User: The target is a sensor of an ECF-type sigma factor from Geofilum, possibly just one domain of it: MNRFITILLLSVLTQLMIAQDDRSKHDKIEQLKAQKVAFLTEKIGLSSADAQIFWPVYNQYAEKKDSLGEARWRERNQLKEDFDQLSAVEKEKSIDKQIQLKWEEEKMEYDYHKKFKKILSIDQVIKLYDAEHEFKMRLIRQIREIKAEHSGDKGHNRTS

The starting design is a 63-residue minibinder: MRFRLSRSERRKMLDENVEIIERFANGDEDDDDEDEEERVAESLDDYSFLEVLVAVAEALARR

In silico complex, binder last:
Amino acid sequence: MNRFITILLLSVLTQLMIAQDDRSKHDKIEQLKAQKVAFLTEKIGLSSADAQIFWPVYNQYAEKKDSLGEARWRERNQLKEDFDQLSAVEKEKSIDKQIQLKWEEEKMEYDYHKKFKKILSIDQVIKLYDAEHEFKMRLIRQIREIKAEHSGDKGHNRTS
Amino acid sequence: MRFRLSRSERRKMLDENVEIIERFANGDEDDDDEDEEERVAESLDDYSFLEVLVAVAEALARR
């Protein structure tokens, strides 16, 4: 049972690259999202019933986090792009907004932490946060593995 | 509540994050690996992170 989740997570990026799959980027992203769901479900120890309650809440959290992150990026990019054209008042307003968006993200994180505690035991909440970190770290490290596999003999026309 | 970047803004954001991950993938220093991995993992949103990873992985596999 756990072997299937481990094999699937460790191989997803590699299999997409090795197979030279013609799937759209959207489909590959959806596969990775499914891998995240499976990885977190296993690491938290979610029953099927608990997963049905948890995942709608987690997905709301993830969407809000992404939206706030994009708003912060836009504000930061606009200040950078327009720096020489902005007045001191406009620069102040921009940096004030960037700090407020950062605060809003942390407040949202805390609000959802309270919601997760209503659904999960405290042990499961800790495992959720550890698993989120581990999932991202494993994918980042896998980029180095893909690079090593494809930069070795890729410049040669020989496949032996 | 559903703020979203324009298509061009999102492309620019993704290109910046791809550059970050590519620098990480090219680094060989052990001291940098631990701190840089954590900074990359913390700096990217869930959707942007996966999109960036797919873009980097496709670029590496082709060349």
């Amino acid at each position: 049972m756990n072997r299937f989740i481990t094999i699937l997570l460790l191989s997803v990026l590699t299999q997409l690259m090795i197979a030279q799959d013609d799937r759209s980027k959207h489909d590959k992203i959806e596969q990775l999202k499914a891998q995240k769901v499976a990885f977190l479900t296993e690491k938290i120890g979610l029953s099927s019933a608990d997963a049905q309650i948890f995942w709608p809440v987690y997905n709301q959290y993830a969407e809000k986090k992404d939206s706030l992150g994009e708003a912060r990026w836009r504000e930061r990019n606009q200040l950078k792009e327009d720096f020489d054209q902005l007045s001191a008042v406009e620069k102040e307003k921009s940096i004030d907004k960037q700090i407020q968006l950062k605060w809003e993200e942390e407040k949202m994180e805390y609000d959802y932490h309270k919601k997760f505690k209503k659904i999960l035991s405290i042990d499961q909440v800790i495992k959720l946060y550890d698993a989120e970190h581990e999932f991202k770290m494993r994918l980042i490290r896998q980029i180095r593995e893909i690079k090593a596999e494809h930069s070795g003999d890729k410049g040669h026309n020989r496949t032996s | 509540m559903r703020f979203r970047l324009s298509r061009s803004e999102r492309r620019k954001m993704l290109d910046e994050n791809v550059e970050i991950i590519e620098r990480f993938a090219n680094g060989d220093e052990d001291d940098d690996d631990e701190d840089e991995e954590e900074r990359v993992a913390e700096s990217l949103d869930d959707y942007s992170f996966l999109e960036v990873l797919v873009a980097v992985a496709e670029a590496l596999a082709r060349r």

How does it sit?

Expert: Its three helices lie against a helical site. The N-terminal loop and helix 1 meet target Trp73 and Arg74, acidic helix 2 faces target Lys136, Arg141 and Arg144, and helix 3 covers hydrophobic target residues including Leu32, Leu139 and Ile143. Every structure and binding outcome here is computed from a model of the interface, not measured.

User: Could the mutations Lys12→Leu + Asp45→Tyr cost the binder some of its grip?

Expert: Yes, the predicted grip loosens sharply. Lys12, in helix 1, hydrogen-bonds to target Asn77 and salt-bridges target Glu81, which leucine cannot do. Asp45, in helix 2, sits near the like-charged target Asp66. The variant cannot be placed reliably, so its contacts are unknown. The starting design remains the parent sequence, the best so far.

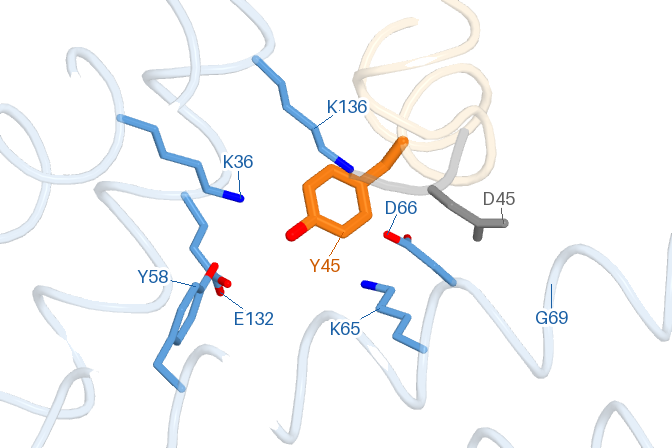
Asp45→Tyr laid onto the earlier pose near target Asp66 and Lys136, with the old side chain gray, the new one orange and target residues blue. In every panel, a dashed line is a polar contact in that particular model; some don't hold up in repeat predictions, and the text doesn't count them.

User: Up, down, or flat: binding after Asp45→Met + Phe49→Tyr?

Expert: Down, the prediction says. Phe49, in helix 3, rests against target Lys136, Leu139 and Ile140, a largely greasy patch that may not suit a hydroxyl. Again the pose is uncertain, and losing Asp45 could equally be responsible.

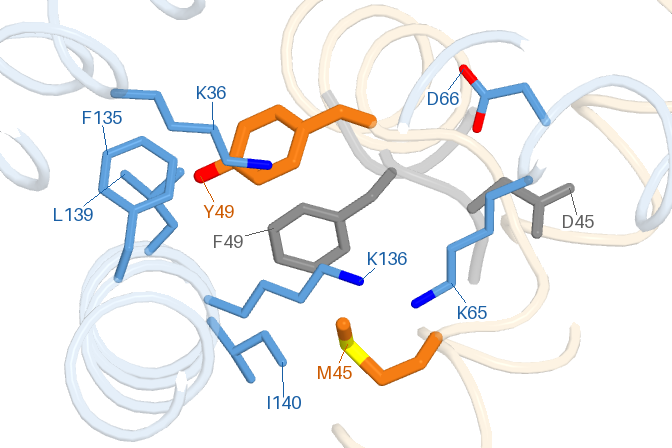
Asp45→Met + Phe49→Tyr laid onto the earlier pose near target Asp66, Lys136 and Leu139.

User: Which direction does binding move with Leu60→Ile + Ala61→Leu?

Expert: Nowhere; predicted binding stays about flat. Late in helix 3, Ile60 keeps target Ile146 and Lys147 and adds His150, while Leu61 reaches beyond target His150 to Met17 and Ile146. Binder Asp33 loses its salt bridge to target Arg144, perhaps offsetting these gains. Neither mutation is kept.

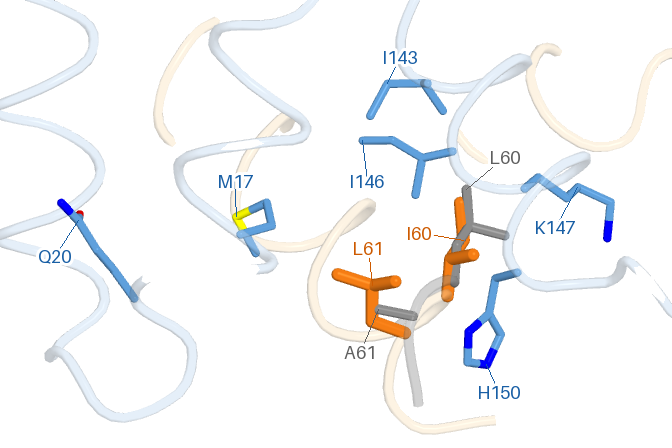
Leu60→Ile + Ala61→Leu beside target Met17, Ile146 and His150.

User: Evaluate Arg2→Leu + Phe24→Tyr against the parent sequence.

Expert: It probably outperforms the parent, and both mutations carry forward. In the N-terminal loop, Leu2 settles against target Glu63 and Ser67, which arginine only grazes. Tyr24, in helix 1, keeps phenylalanine's contacts with target Ile140 and Arg144. The snugger loop may help, but this trial cannot divide the credit.

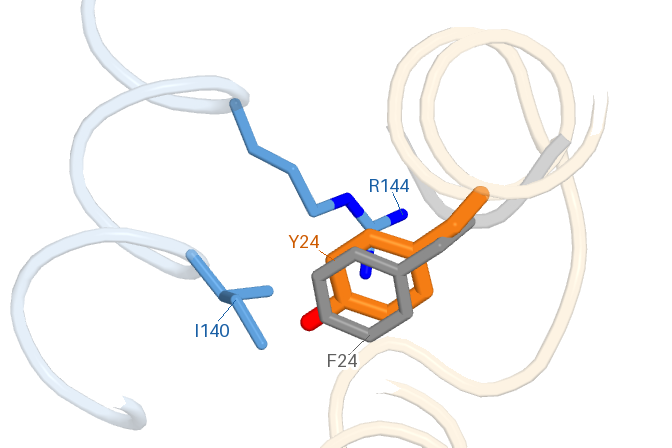
Phe24→Tyr beside target Ile140 and Arg144.

User: True or false: Ser48→Pro would cost the binder some binding.

Expert: False; it gains predicted binding and is kept. Ser48, in the loop before helix 3, has no lasting target contact, whereas proline nestles against target Asp66, Gly69 and Glu70. Its ring may also stiffen the turn. The pose shifts: binder Asp45 pairs with target Lys136 and binder Tyr47 reaches target Trp73, while binder Leu2 loses its contacts.

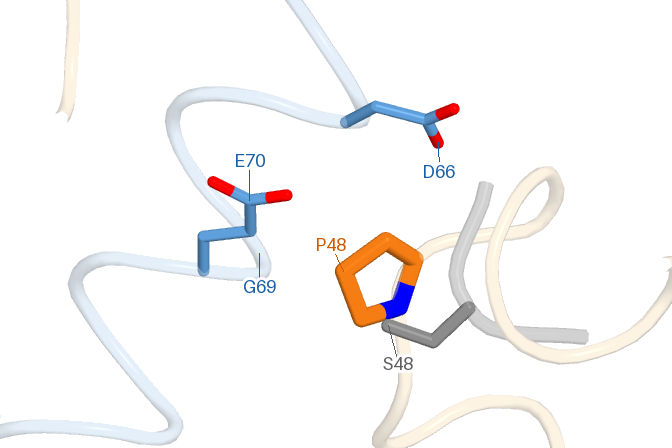
Ser48→Pro beside target Asp66, Gly69 and Glu70, with the old binder laid onto the new pose.

User: Could Glu36→Arg + Glu37→Phe weaken the binder's hold?

Expert: Yes, the modelled hold weakens. These helix 2 glutamates form salt bridges with target Arg144 and Arg141, respectively. Both bridges vanish, and Arg36 puts a positive charge beside target Arg144. Phe37 finds target Met137 and Ile140, apparently too little compensation.

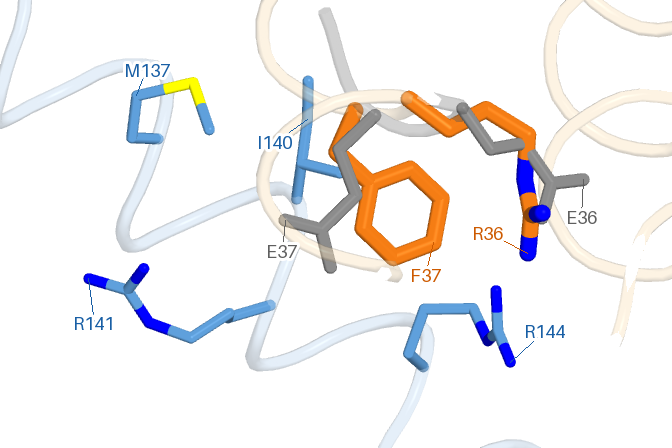
Glu36→Arg + Glu37→Phe near target Met137, Ile140, Arg141 and Arg144.

User: After Lys12→Glu + Asn26→Val, is binding up, down, or flat?

Expert: Down, as computed, and the pose shifts. Glu12 still touches target Trp73, but loses the hydrogen bond to target Asn77 and faces target Glu81 with a like charge. Position 26, in helix 1, only brushes target Lys147 either way, so the charge reversal is the likelier cause.

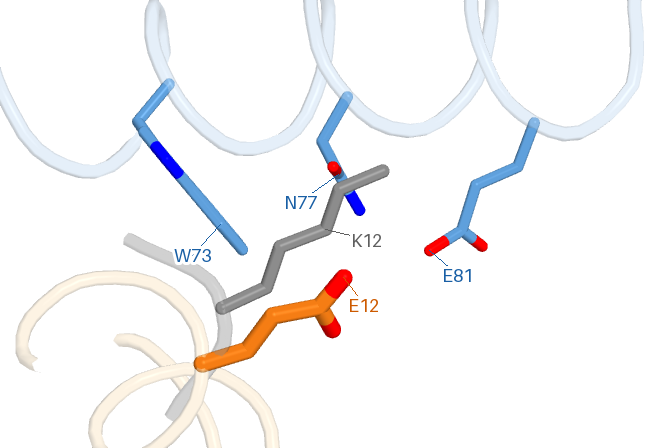
Lys12→Glu beside target Trp73, Asn77 and Glu81.

User: Which way does binding go with Gly27→Tyr + Ala41→Asp?

Expert: Steeply downward in the prediction. Gly27, in the loop after helix 1, skims target Arg144, and Ala41, in helix 2, lies against target Lys136. A bulky ring or a partly buried charge might fit poorly, but no dependable pose emerges to tell which.

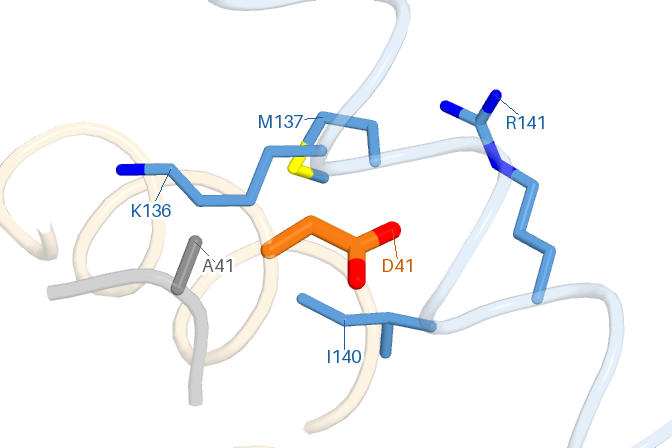
Ala41→Asp laid onto the earlier pose near target Lys136, Met137 and Ile140.

User: How does Glu16→Ala + Glu29→Lys compare with the parent sequence?

Expert: It probably underperforms by a wide margin. Glu16, in helix 1, lies against target Trp73 and hydrogen-bonds to it. Alanine does neither, and binder Lys12 also loses target Asn77. Loop residue 29 escapes a like charge at target Asp153 but, as lysine, grazes target Arg144. Losing the tryptophan contact plausibly contributes.

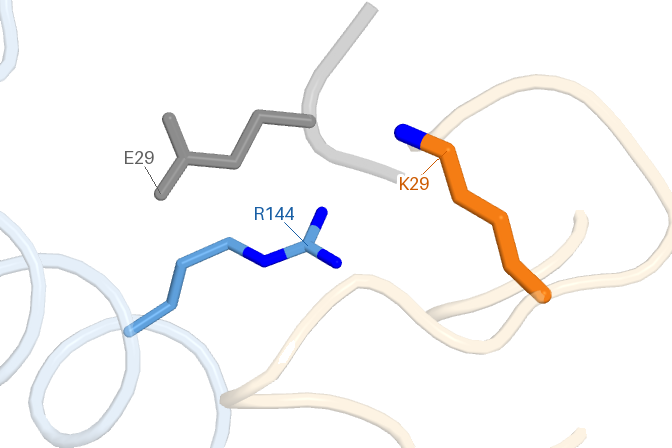
Glu29→Lys near target Arg144, with the old binder laid onto the new pose.

User: True or false: Glu16→Arg + Asp46→Thr would reduce binding.

Expert: True, predicted binding is lost. Arg16 gives up target Trp73 and sits near the positive target Lys80. In helix 2, Thr46 lacks the backbone hydrogen bond Asp46 makes to target Arg76. The pose shifts and binder Lys12 again leaves target Asn77, suggesting that Glu16 helps hold this region together.

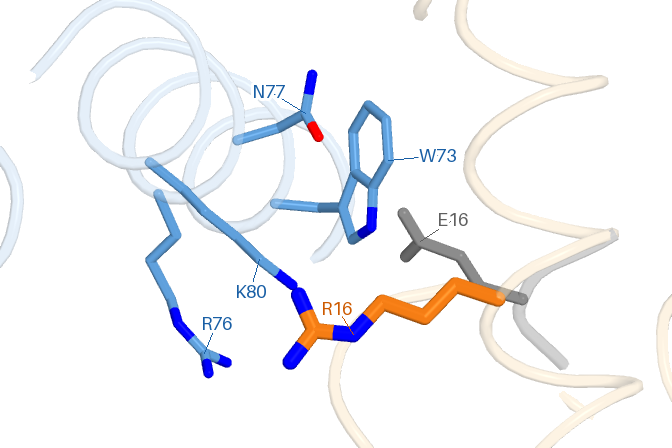
Glu16→Arg near target Trp73, Asn77 and Lys80.

User: Could Phe3→Met + Glu37→Val loosen the grip?

Expert: No, the predicted grip tightens, and both mutations join the parent sequence. Met3 reaches target Arg74 from the N-terminal loop, where Phe3 has no stable contact in the parent. Val37 gives up the salt bridge to target Arg141 but still touches that residue and adds target Met137 and Ile140. A compact hydrophobic side chain may suit this patch, though Met3 could share the credit.

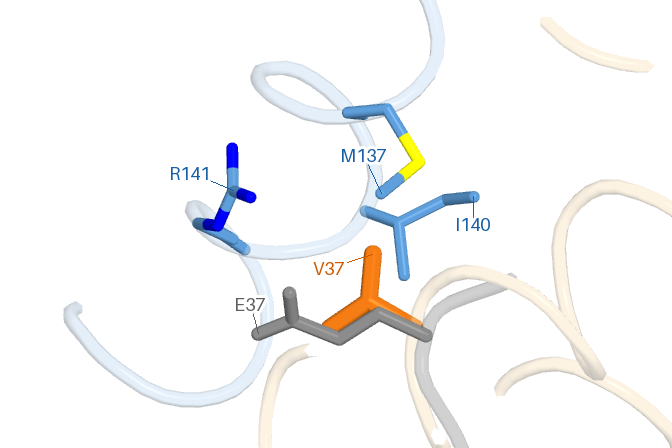
Glu37→Val beside target Met137, Ile140 and Arg141.

User: Up, down, or flat with Tyr24→Phe + Val37→Glu?

Expert: Down, by prediction. Both mutations restore starting residues. Phe24 keeps tyrosine's contacts, while Glu37 loses target Ile140 and only skims target Met137 and Arg141, with no salt bridge. That points toward valine's value without isolating it.

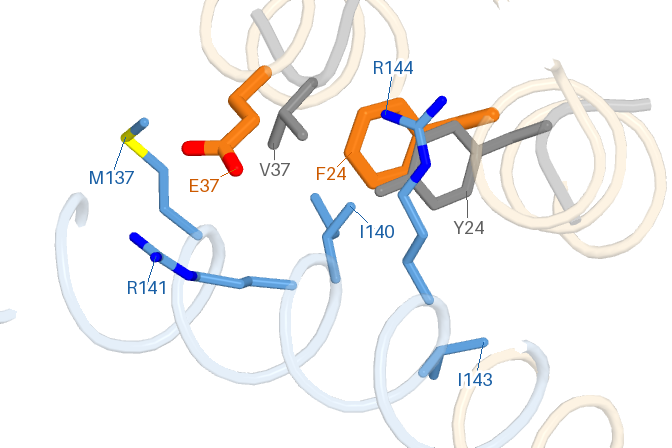
Tyr24→Phe + Val37→Glu near target Met137, Ile140, Arg141 and Arg144.

User: Where does Ala25→Tyr + Val56→Met take binding?

Expert: Far downward in the model. Ala25, in helix 1, lightly touches target Ile143, Arg144 and Lys147; tyrosine presses against Ile143 and Lys147 and hydrogen-bonds to the latter through the backbone. In helix 3, Met56 trades target Leu32 for Leu139 and Ile143. These contacts do not explain the drop, though crowding is possible.

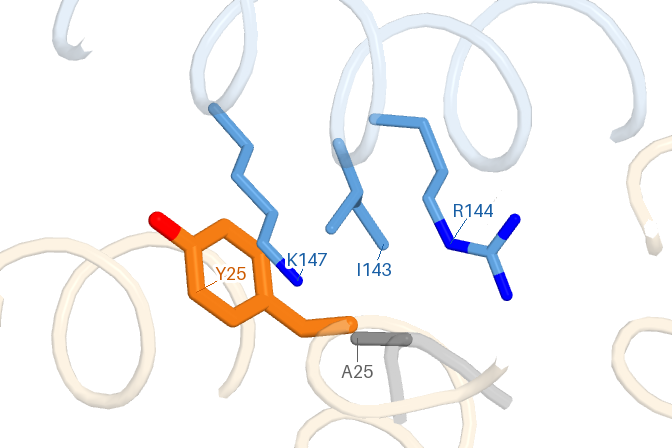
Ala25→Tyr beside target Ile143, Arg144 and Lys147.

User: Evaluate Ala25→Met + Gly27→Glu against the parent sequence.

Expert: It probably falls short of the parent. Met25 lies against target Ile143 and Lys147, while Glu27, like glycine, hardly meets target Arg144. Binder Tyr24 loses its backbone hydrogen bond to that arginine, so extra bulk at 25 may displace its neighbor.

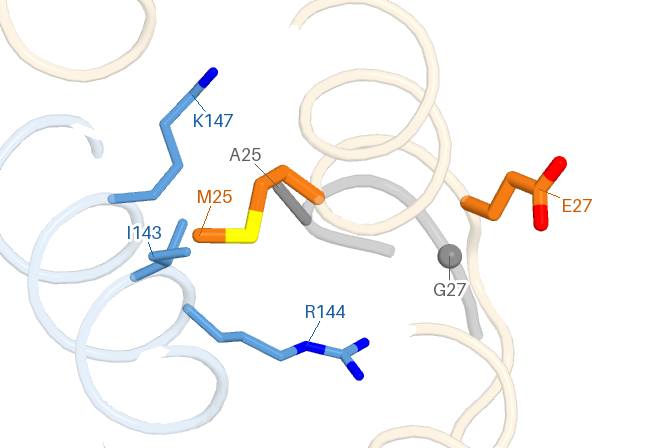
Ala25→Met + Gly27→Glu near target Ile143, Arg144 and Lys147.

User: True or false: Ala25→Val + Asp46→Asn would cost some binding.

Expert: True, and the predicted loss is large. Val25 sits closer against target Ile143, Arg144 and Lys147, but the backbone hydrogen bond from binder Tyr24 to Arg144 again disappears. Asn46, like threonine earlier, loses the bond to target Arg76. Either mutation could be responsible.

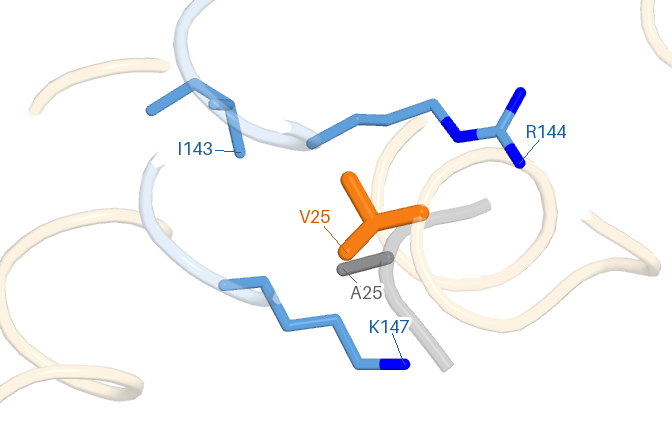
Ala25→Val beside target Ile143, Arg144 and Lys147.

User: Could Glu29→Gln cost the binder some grip?

Expert: No, the computed grip stays about as before. Both side chains rest against target Arg144, so the negative charge at this loop position seems dispensable. The parent sequence keeps Glu29.

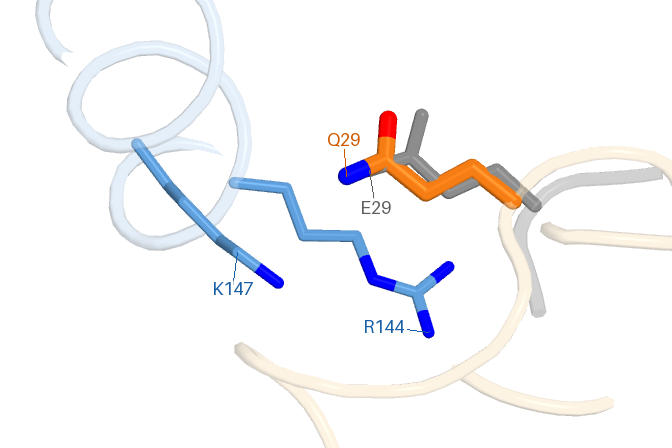
Glu29→Gln near target Arg144 and Lys147.

User: Is binding up, down, or flat after Gly27→Ala + Arg63→Leu?

Expert: Up, in the prediction, and both carry forward. Ala27 only grazes target Arg144, as glycine does. At the C-terminus, Leu63 keeps target Ile146 and Lys147 and lets go of His150. No new contact explains the gain; removing a positive charge beside target Lys147 may help, as may a less flexible loop at 27.

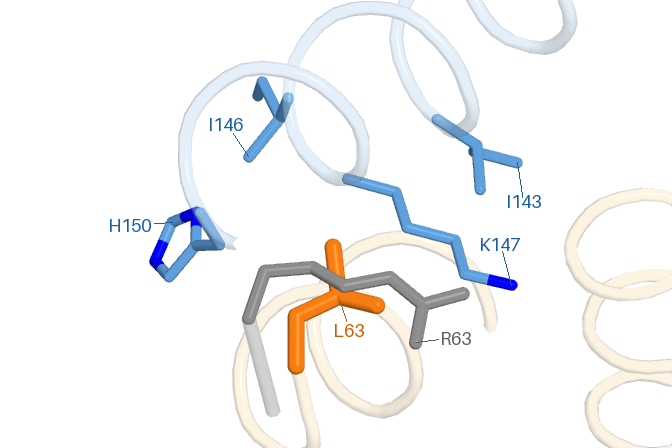
Arg63→Leu near target Ile146, Lys147 and His150.

User: Which direction does binding move with Ala25→Glu?

Expert: Downward, the model predicts. Glu25 keeps the backbone hydrogen bond that Ala25 now makes to target Lys147 and adds contact with target Ile143, but binder Asn26 loses its hydrogen bond to Lys147. Here the loss comes from position 25 alone. Together with the tyrosine, methionine and valine variants, it suggests this spot needs a small side chain.

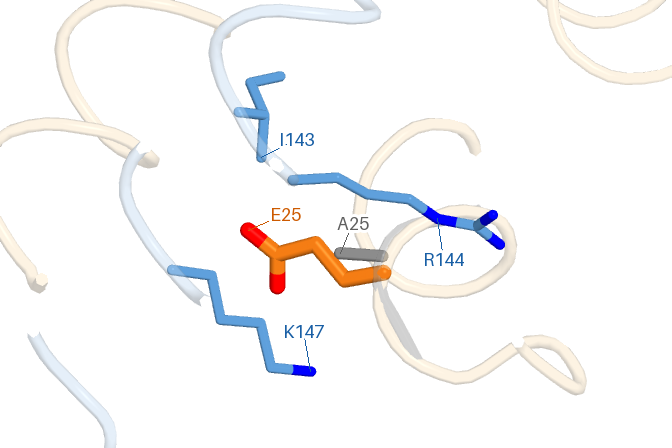
Ala25→Glu beside target Ile143, Arg144 and Lys147.

User: Which design is best overall?

Expert: The one carrying Arg2→Leu + Phe3→Met + Phe24→Tyr + Gly27→Ala + Glu37→Val + Ser48→Pro + Arg63→Leu. It is predicted to bind far better than the start, with a confidently modelled interface.

Its sequence is: MLMRLSRSERRKMLDENVEIIERYANADEDDDDEDEVERVAESLDDYPFLEVLVAVAEALARL

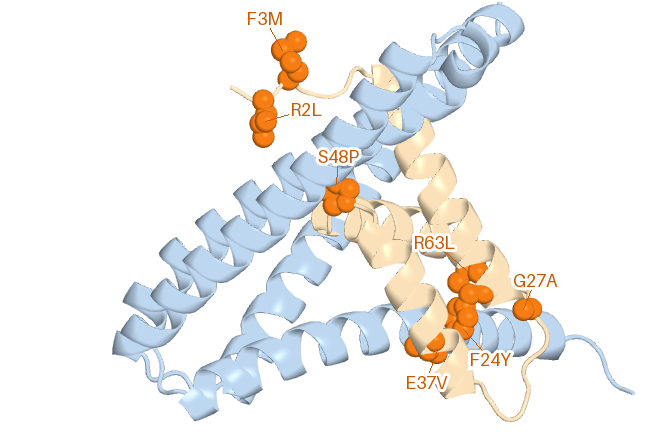
The whole final complex, with the target pale blue, the binder pale orange and side chains that differ from the start as orange spheres.

User: What does this target want from a binder?

Expert: The predictions favor polar partners around target Trp73: binder Glu16 to hydrogen-bond with it, and binder Lys12 to reach target Asn77 and Glu81. They favor an acidic helix 2, with Glu36 facing target Arg144, Asp45 facing target Lys136, and Asp46 retained near target Arg76.

Hydrophobic contact carries much of the rest. In the best model, binder Tyr24 and Val37 cover target Ile140, binder Phe49 and Leu53 meet target Leu139, and binder Leu60 and Leu63 meet target Ile146. Proline at binder position 48, against target Asp66, Gly69 and Glu70, is the one predicted gain traced to a single mutation; the others come in pairs.

The predictions disfavor side chains larger than alanine at binder position 25 and, less certainly because those mutations are paired, charge reversals at 12, 16 and 36. They favor contacts that leave neighboring hydrogen bonds and salt bridges intact over simply touching more of the target.